The target is an anti-sigma factor antagonist from Coriobacteriales: MDLSIKTTTDAGASTVTVTGEVDVSNANELREALDAVLGQTPAGISVDLAQVAYIDSTGIGVLVGAATRSADAGVTFAVTNPQPNVRRVLGLLGVEGQLNISD

The starting antibody Fv, numbered sequentially along each chain: VH: QVQLVQSGAEVKKPGASVKVSCKASGYISIVNDMHWVRQAPGQGLEWMGRIHPFFGKTKYAPRLQDRVTMTRDTSTSTVYMELSSLRSEDTAVYYCARNGDGVFSQLAYWGQGTTVTVSS VL: DVVMTQSPLSLPVTLGQPASISCKSSQSLSEYVSPRFFNWFQQRPGQSPRRLIYETSKRASGVPDRFSGSGSGTDFTLKISRVEAEDVGVYYCMQGASLPATFGQGTRLEIK

Modelled complex:
């Protein structure tokens, strides 16, 4: 599965839309996209996982890191639309609060 | 308590394949990747790859990716590592190791090891 | 591949004295969450490896508090404040932030 990342910004809120699978081989692409968005000092970042069928612990670590850096910078951070199995994984790993999971 | 129980020792000839199993106590966890690590006699540890037992997703060490296959059987909470085209340098103890319950908790639990000997 | 280089490779220690093992990575682990994928393992004679430290500095369950880990960037350290006889074995560092995961070559700890 090829990874695709699109960033759009509307009224200071940035949406990072991720398509495909995130794993150790490509997690750096997601990290770089999130770092770039955070560097623009948005009012908030939303990472849309609606089109993500699988994410491994490395990819989840990237999301946790982005949430942590966003909090340190006063930027709101949320993960949106995780598919059912991905959401379950995030819940069992105890990161739903850090990632502000929503549908 | 997590326990990982591996299949018994194997003796193989060059060119053959070997399939090692690793059974987790209880059921397969949706969050806990299973890794395979090997150790040649007198040598250090080499990561071979990992499989997510529920999703079946694999990543292999690039050096081994054309010879290693990892699979799982969710009904028996078992993962398998198969190494083909065996060579004498594949003689090693093969370990399975499972991640812990945190995002960053890697290789928290280890199996007892399976000795594979490749000799002509 | 990220190469993990341990020193020393052989570490004879007097019982009750401190020990320190260095691990250096060929690429910086200072990116974002990379240090949280840094680990130390212990392998006692004839046994499977056992995780000692994860996330650079967190002790795994059941690991005595005489073990501690620290580090950042390319330089990581495992310390044992007072070596005991049961600490004999080989110690490995590992990074799991990049494909492939890689281990150091090991440090053999022995009692003098």
């Amino acid at each position: 599965m090829d990874l695709s990342i699109k960033t759009t910004t509307d009224a200071g809120a940035s949406t990072v839309t991720v398509t495909g699978e995130v794993d150790v081989s490509n997690a750096n692409e997601l990290r770089e996209a999130l770092d770039a968005v955070l560097g623009q000092t948005p009012a908030g970042i939303s990472v849309d996982l609606a089109q993500v069928a699988y994410i491994d612990s490395t990819g989840i670590g990237v999301l946790v890191g982005a949430a942590t850096r966003s909090a340190d910078a006063g930027v709101t951070f949320a993960v949106t639309n995780p598919q059912p199995n991905v959401r379950r994984v995030l819940g069992l790993l105890g990161v739903e609060g850090q990632l502000n999971i929503s549908d | 308590q997590v326990q990982l129980v591996q299949s018994g020792a194997e003796v193989k000839k060059p060119g053959a394949s070997v399939k090692v199993s690793c059974k987790a106590s209880g059921y397969i966890s949706i969050v806990n990747d299973m890794h395979w690590v090997r150790q040649a006699p007198g040598q250090g540890l080499e990561w071979m790859g990992r499989i997510h037992p529920f999703f079946g997703k694999t990543k292999y060490a690039p050096r081994l990716q054309d010879r290693v296959t990892m699979t799982r059987d969710t009904s028996t909470s078992t993962v398998y590592m198969e190494l083909s085209s065996l060579r004498s340098e594949d003689t090693a103890v093969y370990y399975c190791a499972r991640n812990g319950d945190g995002v960053f908790s890697q290789l928290a639990y280890w199996g007892q090891g399976t000795t594979v000997t490749v000799s002509s | 591949d990220v190469v993990m280089t341990q020193s020393p490779l052989s570490l004879p220690v007097t019982l009750g004295q401190p020990a320190s093992i260095s691990c250096k990575s060929s690429q910086s682990l200072s990116e974002y969450v990379s240090p949280r994928f840094f680990n130390w393992f212990q392998q006692r004679p004839g046994q499977s490896p056992r995780r000692l430290i994860y996330e650079t500095s967190k002790r795994a369950s059941g690991v005595p508090d005489r073990f501690s880990g620290s580090g950042s960037g390319t330089d990581f350290t495992l310390k044992i404040s007072r070596v005991e006889a049961e600490d004999v074995g080989v110690y490995y560092c590992m990074q799991g932030a990049s494909l492939p995961a890689t281990f150091g070559q090991g440090t053999r700890l022995e009692i003098k």

All structures here are computed, so every effect on binding is a prediction rather than a measurement.

## Trial 1: Light 36 and 98

Changing light arginine 36 to threonine and light serine 98 to threonine is predicted to weaken binding greatly. In the parent, light Arg36 in CDR-L1 only grazes target Val64, and light Ser98 in CDR-L3 grazes target Val24. The variant cannot be placed reliably on the target, which such marginal contacts do not explain. The starting design remains the parent.

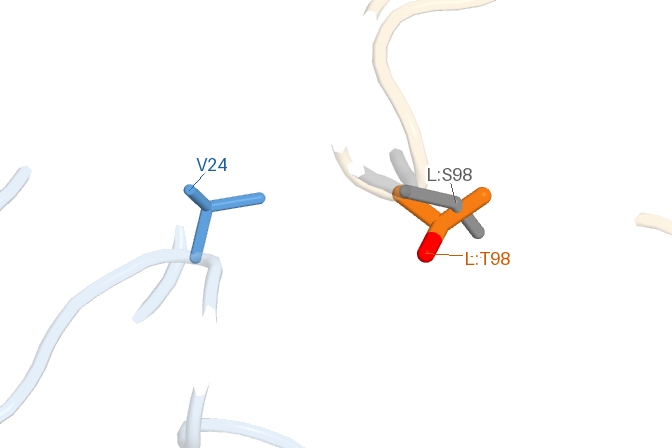
Light serine 98 to threonine, overlaid on the parent's pose near target Val24, with the old side chain gray, the new one orange and the target blue. Throughout, dashed lines are the polar contacts of just the one model drawn; some don't hold up in repeat predictions, and the text doesn't count them.

## Trial 2: Heavy 104 and light 37

The variant with heavy phenylalanine 104 to arginine and light phenylalanine 37 to methionine is expected to bind far less tightly than the parent. Heavy Phe104 in CDR-H3 lies against target Gly61 and Val64, and light Phe37 in CDR-L1 against target Thr58. The variant has no dependable binding pose and is dropped. Arginine plausibly suits this uncharged helical surface poorly, but neither mutation is tested alone.

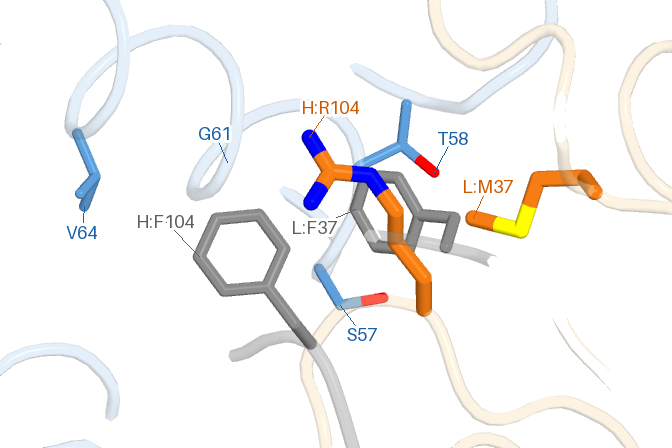
Heavy phenylalanine 104 to arginine and light phenylalanine 37 to methionine, with target Ser57, Thr58, Gly61 and Val64.

## Trial 3: Light 31

When introduced into this binder, light glutamate 31 to asparagine improves predicted binding. This CDR-L1 glutamate forms a salt bridge with target Arg31, whereas the shorter, neutral asparagine simply rests against it. The contacts do not explain the gain, though a salt bridge can fail to repay the cost of stripping water from its charges. This variant becomes the parent.

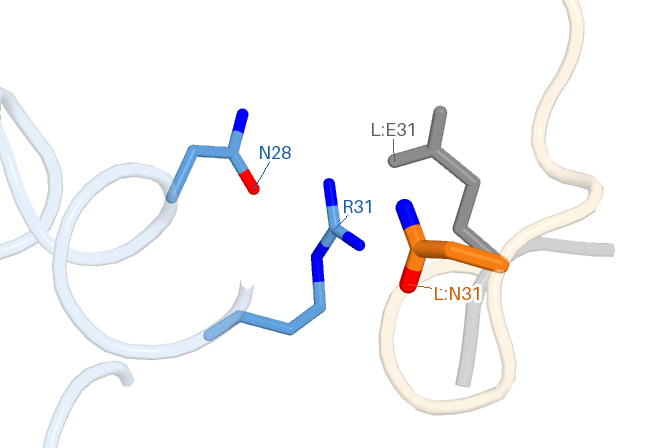
Light glutamate 31 to asparagine, with target Asn28 and Arg31.

## Trial 4: Heavy 103 and light 37

With heavy valine 103 to phenylalanine and light phenylalanine 37 to leucine, modeled recognition of the target is greatly improved. Heavy Val103 in CDR-H3 touches target Ile60 and Leu93. Phenylalanine covers target Ile60, Gly61, Val64 and Val95, while its backbone hydrogen-bonds to target Ser57. Light 37 shifts from target Thr58 to Val24, and heavy Phe104 now reaches Thr58.

Fuller hydrophobic packing probably outweighs the electrostatic costs: heavy Arg50 and Lys59 lose their respective salt bridges to target Asp56 and Asp23, and heavy Asp33 approaches the like charge of Asp56. The mutations share the credit, and both carry forward.

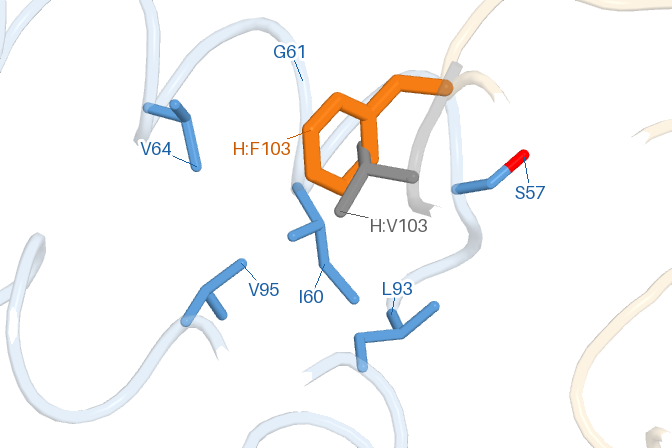
Heavy valine 103 to phenylalanine, with target Ser57, Ile60, Gly61, Val64, Leu93 and Val95.

## Trial 5: Light 99

I'd call light leucine 99 to lysine roughly neutral for predicted binding. This CDR-L3 leucine touches target Val24, while lysine finds no lasting partner, so the contact appears dispensable. The parent is kept.

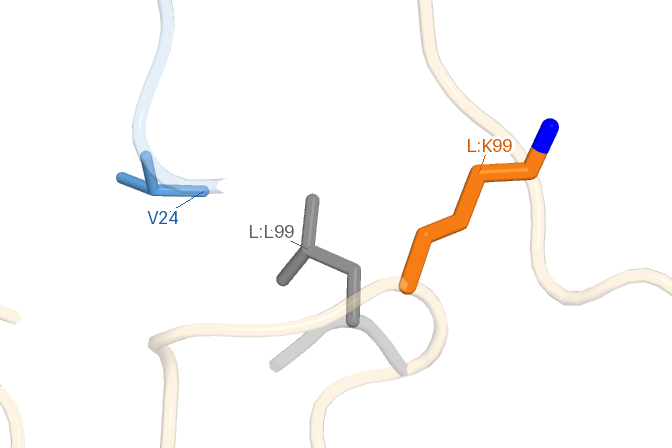
Light leucine 99 to lysine, with target Val24.

## Trial 6: Heavy 54 and 104

The variant with heavy phenylalanine 54 to glutamine and heavy phenylalanine 104 to tyrosine is a worse predicted binder than the parent. Heavy Phe54 in CDR-H2 spans target Asn85, Arg88 and Val89, but glutamine retains only Val89. Heavy Tyr104 preserves the packing against target Thr58 and Gly61 and adds a hydrogen bond to the backbone of target Val62. The lost aromatic packing may outweigh that bond. Neither mutation is kept.

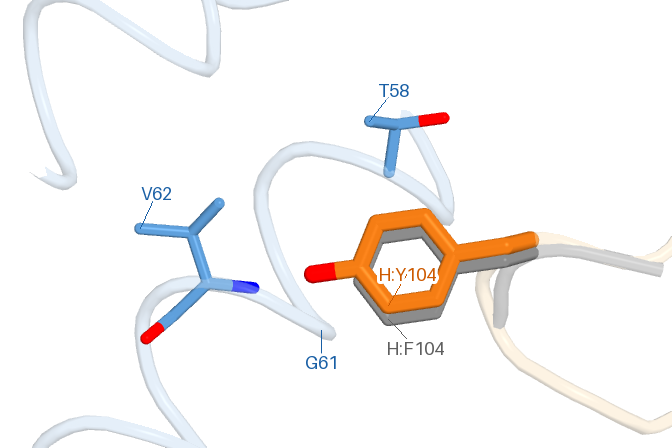
Heavy phenylalanine 104 to tyrosine, with target Thr58, Gly61 and Val62.

## Trial 7: Heavy 54 and 103

Heavy phenylalanine 54 to threonine with heavy phenylalanine 103 to leucine sharply weakens computed binding. Heavy Thr54 keeps target Val89 but loses Asn85 and Arg88. Heavy Leu103 retains the backbone hydrogen bond and most of the packing, exchanging target Val95 for Ser57 and Leu93. The smaller side chains probably cover these helices less fully than rings do. The parent stays.

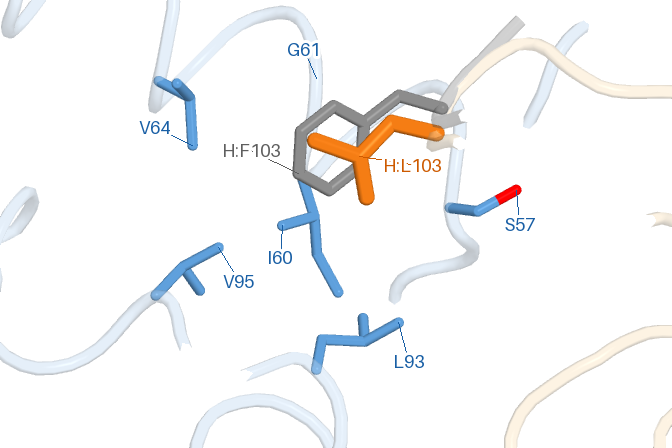
Heavy phenylalanine 103 to leucine, with target Ser57, Ile60, Gly61, Val64, Leu93 and Val95.

## Trial 8: Heavy 50

Taken alone, heavy arginine 50 to lysine gives a variant expected to bind about as tightly as the parent. This CDR-H2 arginine now pairs with target Asp23. Lysine pairs with target Asp56 instead, and heavy Lys59 takes over Asp23. The two salt-bridge arrangements seem interchangeable, and arginine stays.

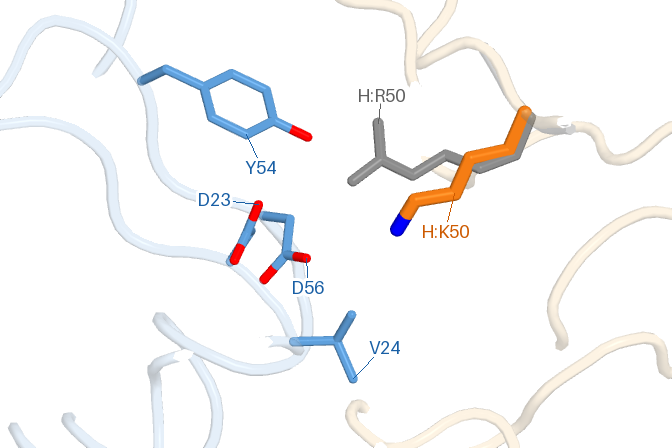
Heavy arginine 50 to lysine, with target Asp23, Val24, Tyr54 and Asp56.

## Trial 9: Light 30

When introduced into the parent, light serine 30 to aspartate has essentially no predicted effect on binding. Neither residue holds a contact with the target from this CDR-L1 position, which probably explains why the added charge matters so little. Serine is retained.

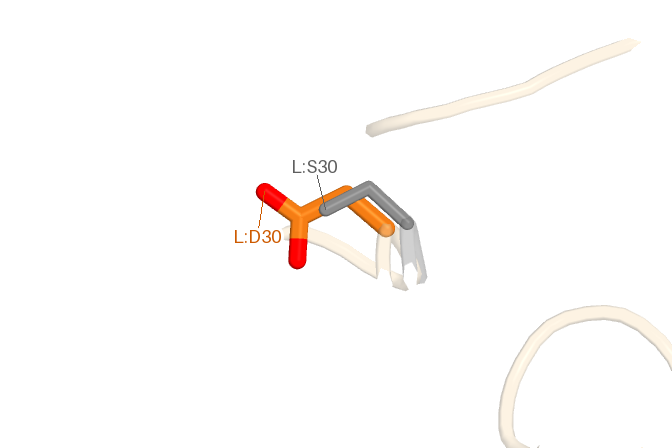
Light serine 30 to aspartate, with no target residue close enough to draw.

## Trial 10: Heavy 30 and light 96

With heavy isoleucine 30 to threonine and light glycine 96 to histidine, modeled recognition is poorer than in the parent. Heavy Ile30 in CDR-H1 sits against target Leu92, which the smaller, more polar threonine scarcely reaches. In CDR-L3, light His96 presses on target Val24, which glycine only skims. Either lost hydrophobic contact or the histidine's bulk could be responsible, and both mutations are dropped.

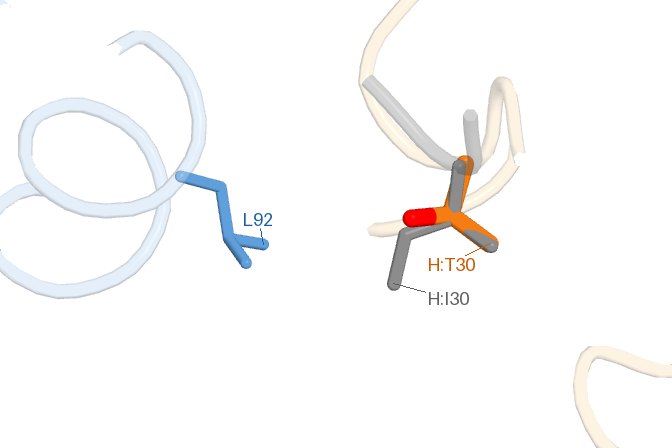
Heavy isoleucine 30 to threonine, with target Leu92.

## Trial 11: Light 32 and 96

I'd call light tyrosine 32 to glutamate with light glycine 96 to proline a predicted winner for binding. In CDR-L1, light Glu32 lies against target Arg31 as tyrosine does, and light Pro96 still only skims target Val24. Elsewhere, heavy His52 gains packing with target Asp56, heavy Phe103 with target Ser57, and light Val33 with target Arg31, while light Leu99 leaves Val24.

Glutamate may complement the arginine's charge, although no salt bridge appears, and proline may stiffen its loop. Their contributions cannot be separated, and both enter the parent.

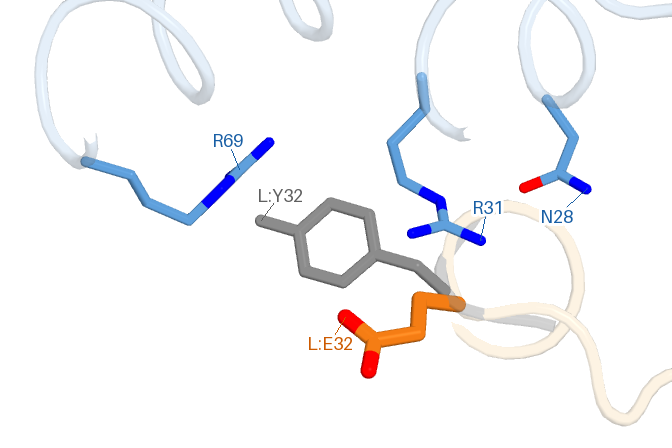
Light tyrosine 32 to glutamate, with target Asn28, Arg31 and Arg69.

## Trial 12: Heavy 54 and light 32

The variant with heavy phenylalanine 54 to threonine and light glutamate 32 to tryptophan is a worse predicted binder than the parent. Light Trp32 still meets target Arg31, but heavy Thr54 gives up target Asn85 and Arg88, and heavy His52 loses target Asp56. Each variant lacking heavy Phe54 fares worse, suggesting that the ring matters, though each carries a second mutation. The parent stands.

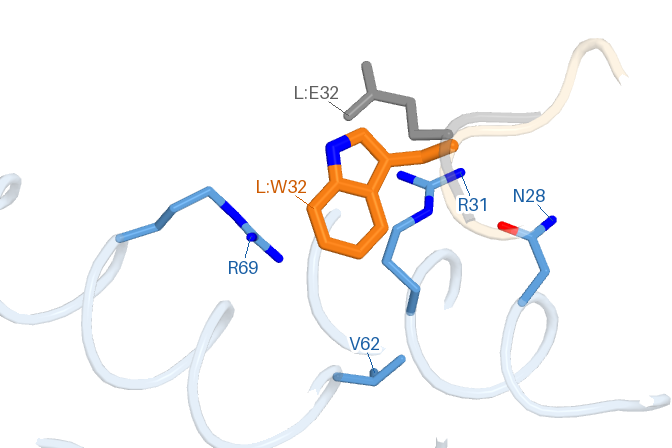
Light glutamate 32 to tryptophan, with target Asn28, Arg31, Val62 and Arg69.

## Trial 13: Heavy 104 and light 96

Heavy phenylalanine 104 to leucine with light proline 96 to leucine greatly weakens predicted binding. Heavy Leu104 keeps target Thr58 but loses Gly61, where the absence of a side chain leaves room for a flat ring. Light Leu96, like proline, hardly reaches target Val24. Light Leu99 regains Val24, while heavy His52 loses target Asp56. The missing ring or a looser loop could account for the decline, and neither mutation is kept.

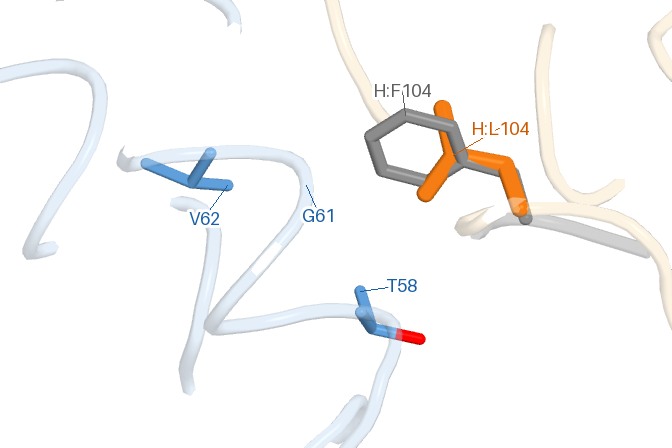
Heavy phenylalanine 104 to leucine, with target Thr58, Gly61 and Val62.

## Trial 14: Heavy 52 and 55

Together, heavy histidine 52 to phenylalanine and heavy phenylalanine 55 to valine give a variant expected to bind much less tightly. In CDR-H2, heavy Phe52 keeps target Tyr54 but trades Asp56 for Val89. Heavy Phe55 contacts target Tyr54, Asn85, Val86 and Val89, whereas valine reaches only Asn85. That loss is a likely cause, despite a new backbone hydrogen bond between heavy Phe103 and target Thr58. The parent is unchanged.

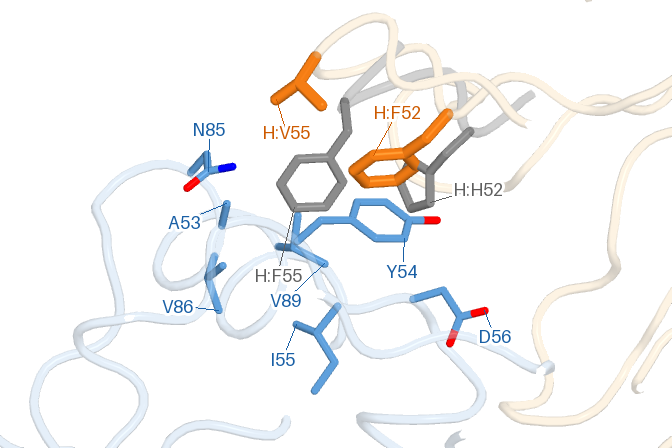
Heavy histidine 52 to phenylalanine and phenylalanine 55 to valine, with target Tyr54, Asp56, Asn85, Val86 and Val89.

## Trial 15: Heavy 55

When introduced alone, heavy phenylalanine 55 to histidine severely impairs predicted binding. Histidine keeps target Tyr54 and Asn85 but loses Val86 and Val89. A smaller, polar ring apparently cannot replace phenylalanine against these valines, and the mutation is dropped.

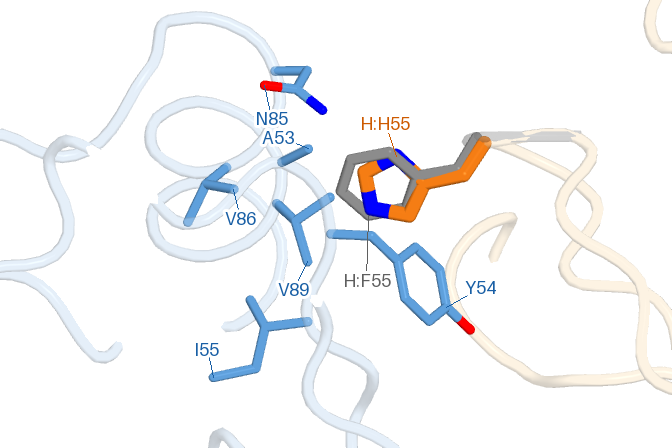
Heavy phenylalanine 55 to histidine, with target Tyr54, Asn85, Val86 and Val89.

## What the target favors

The best design comes from trial 11 and carries heavy Phe103 with light Asn31, Glu32, Leu37 and Pro96. Its interface is modeled confidently, and its predicted binding is far better than the starting design's.

Its sequence is: VH: QVQLVQSGAEVKKPGASVKVSCKASGYISIVNDMHWVRQAPGQGLEWMGRIHPFFGKTKYAPRLQDRVTMTRDTSTSTVYMELSSLRSEDTAVYYCARNGDGFFSQLAYWGQGTTVTVSS VL: DVVMTQSPLSLPVTLGQPASISCKSSQSLSNEVSPRLFNWFQQRPGQSPRRLIYETSKRASGVPDRFSGSGSGTDFTLKISRVEAEDVGVYYCMQPASLPATFGQGTRLEIK

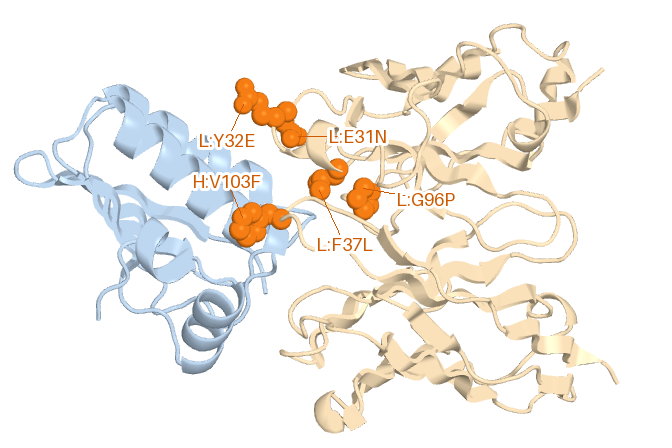
The final complex, with the target pale blue, the binder pale orange and side chains that differ from the start as orange spheres.

The predictions favor hydrophobic rings from the heavy chain against the target's helices. Heavy Phe103 and Phe104 cover the surface around target Gly61, while heavy Phe54 and Phe55 cover target Asn85 and Val89. Only Phe55 is tested alone, so its case is the firmest. Heavy Ile30 and Val31 add aliphatic packing around target Leu92, and positively charged heavy Arg50 and Lys57 pair with target Asp23 and Glu21, with lysine also tolerated at heavy 50.

On the light chain, the predictions favor neutral Asn31, Leu37 in combination with heavy Phe103, and Glu32 together with Pro96. Light 30 tolerates aspartate and light 99 lysine. The models argue against smaller or more polar replacements for the heavy-chain phenylalanines, against threonine at light 36 and 98 together, and against preserving every salt bridge at the expense of hydrophobic fit.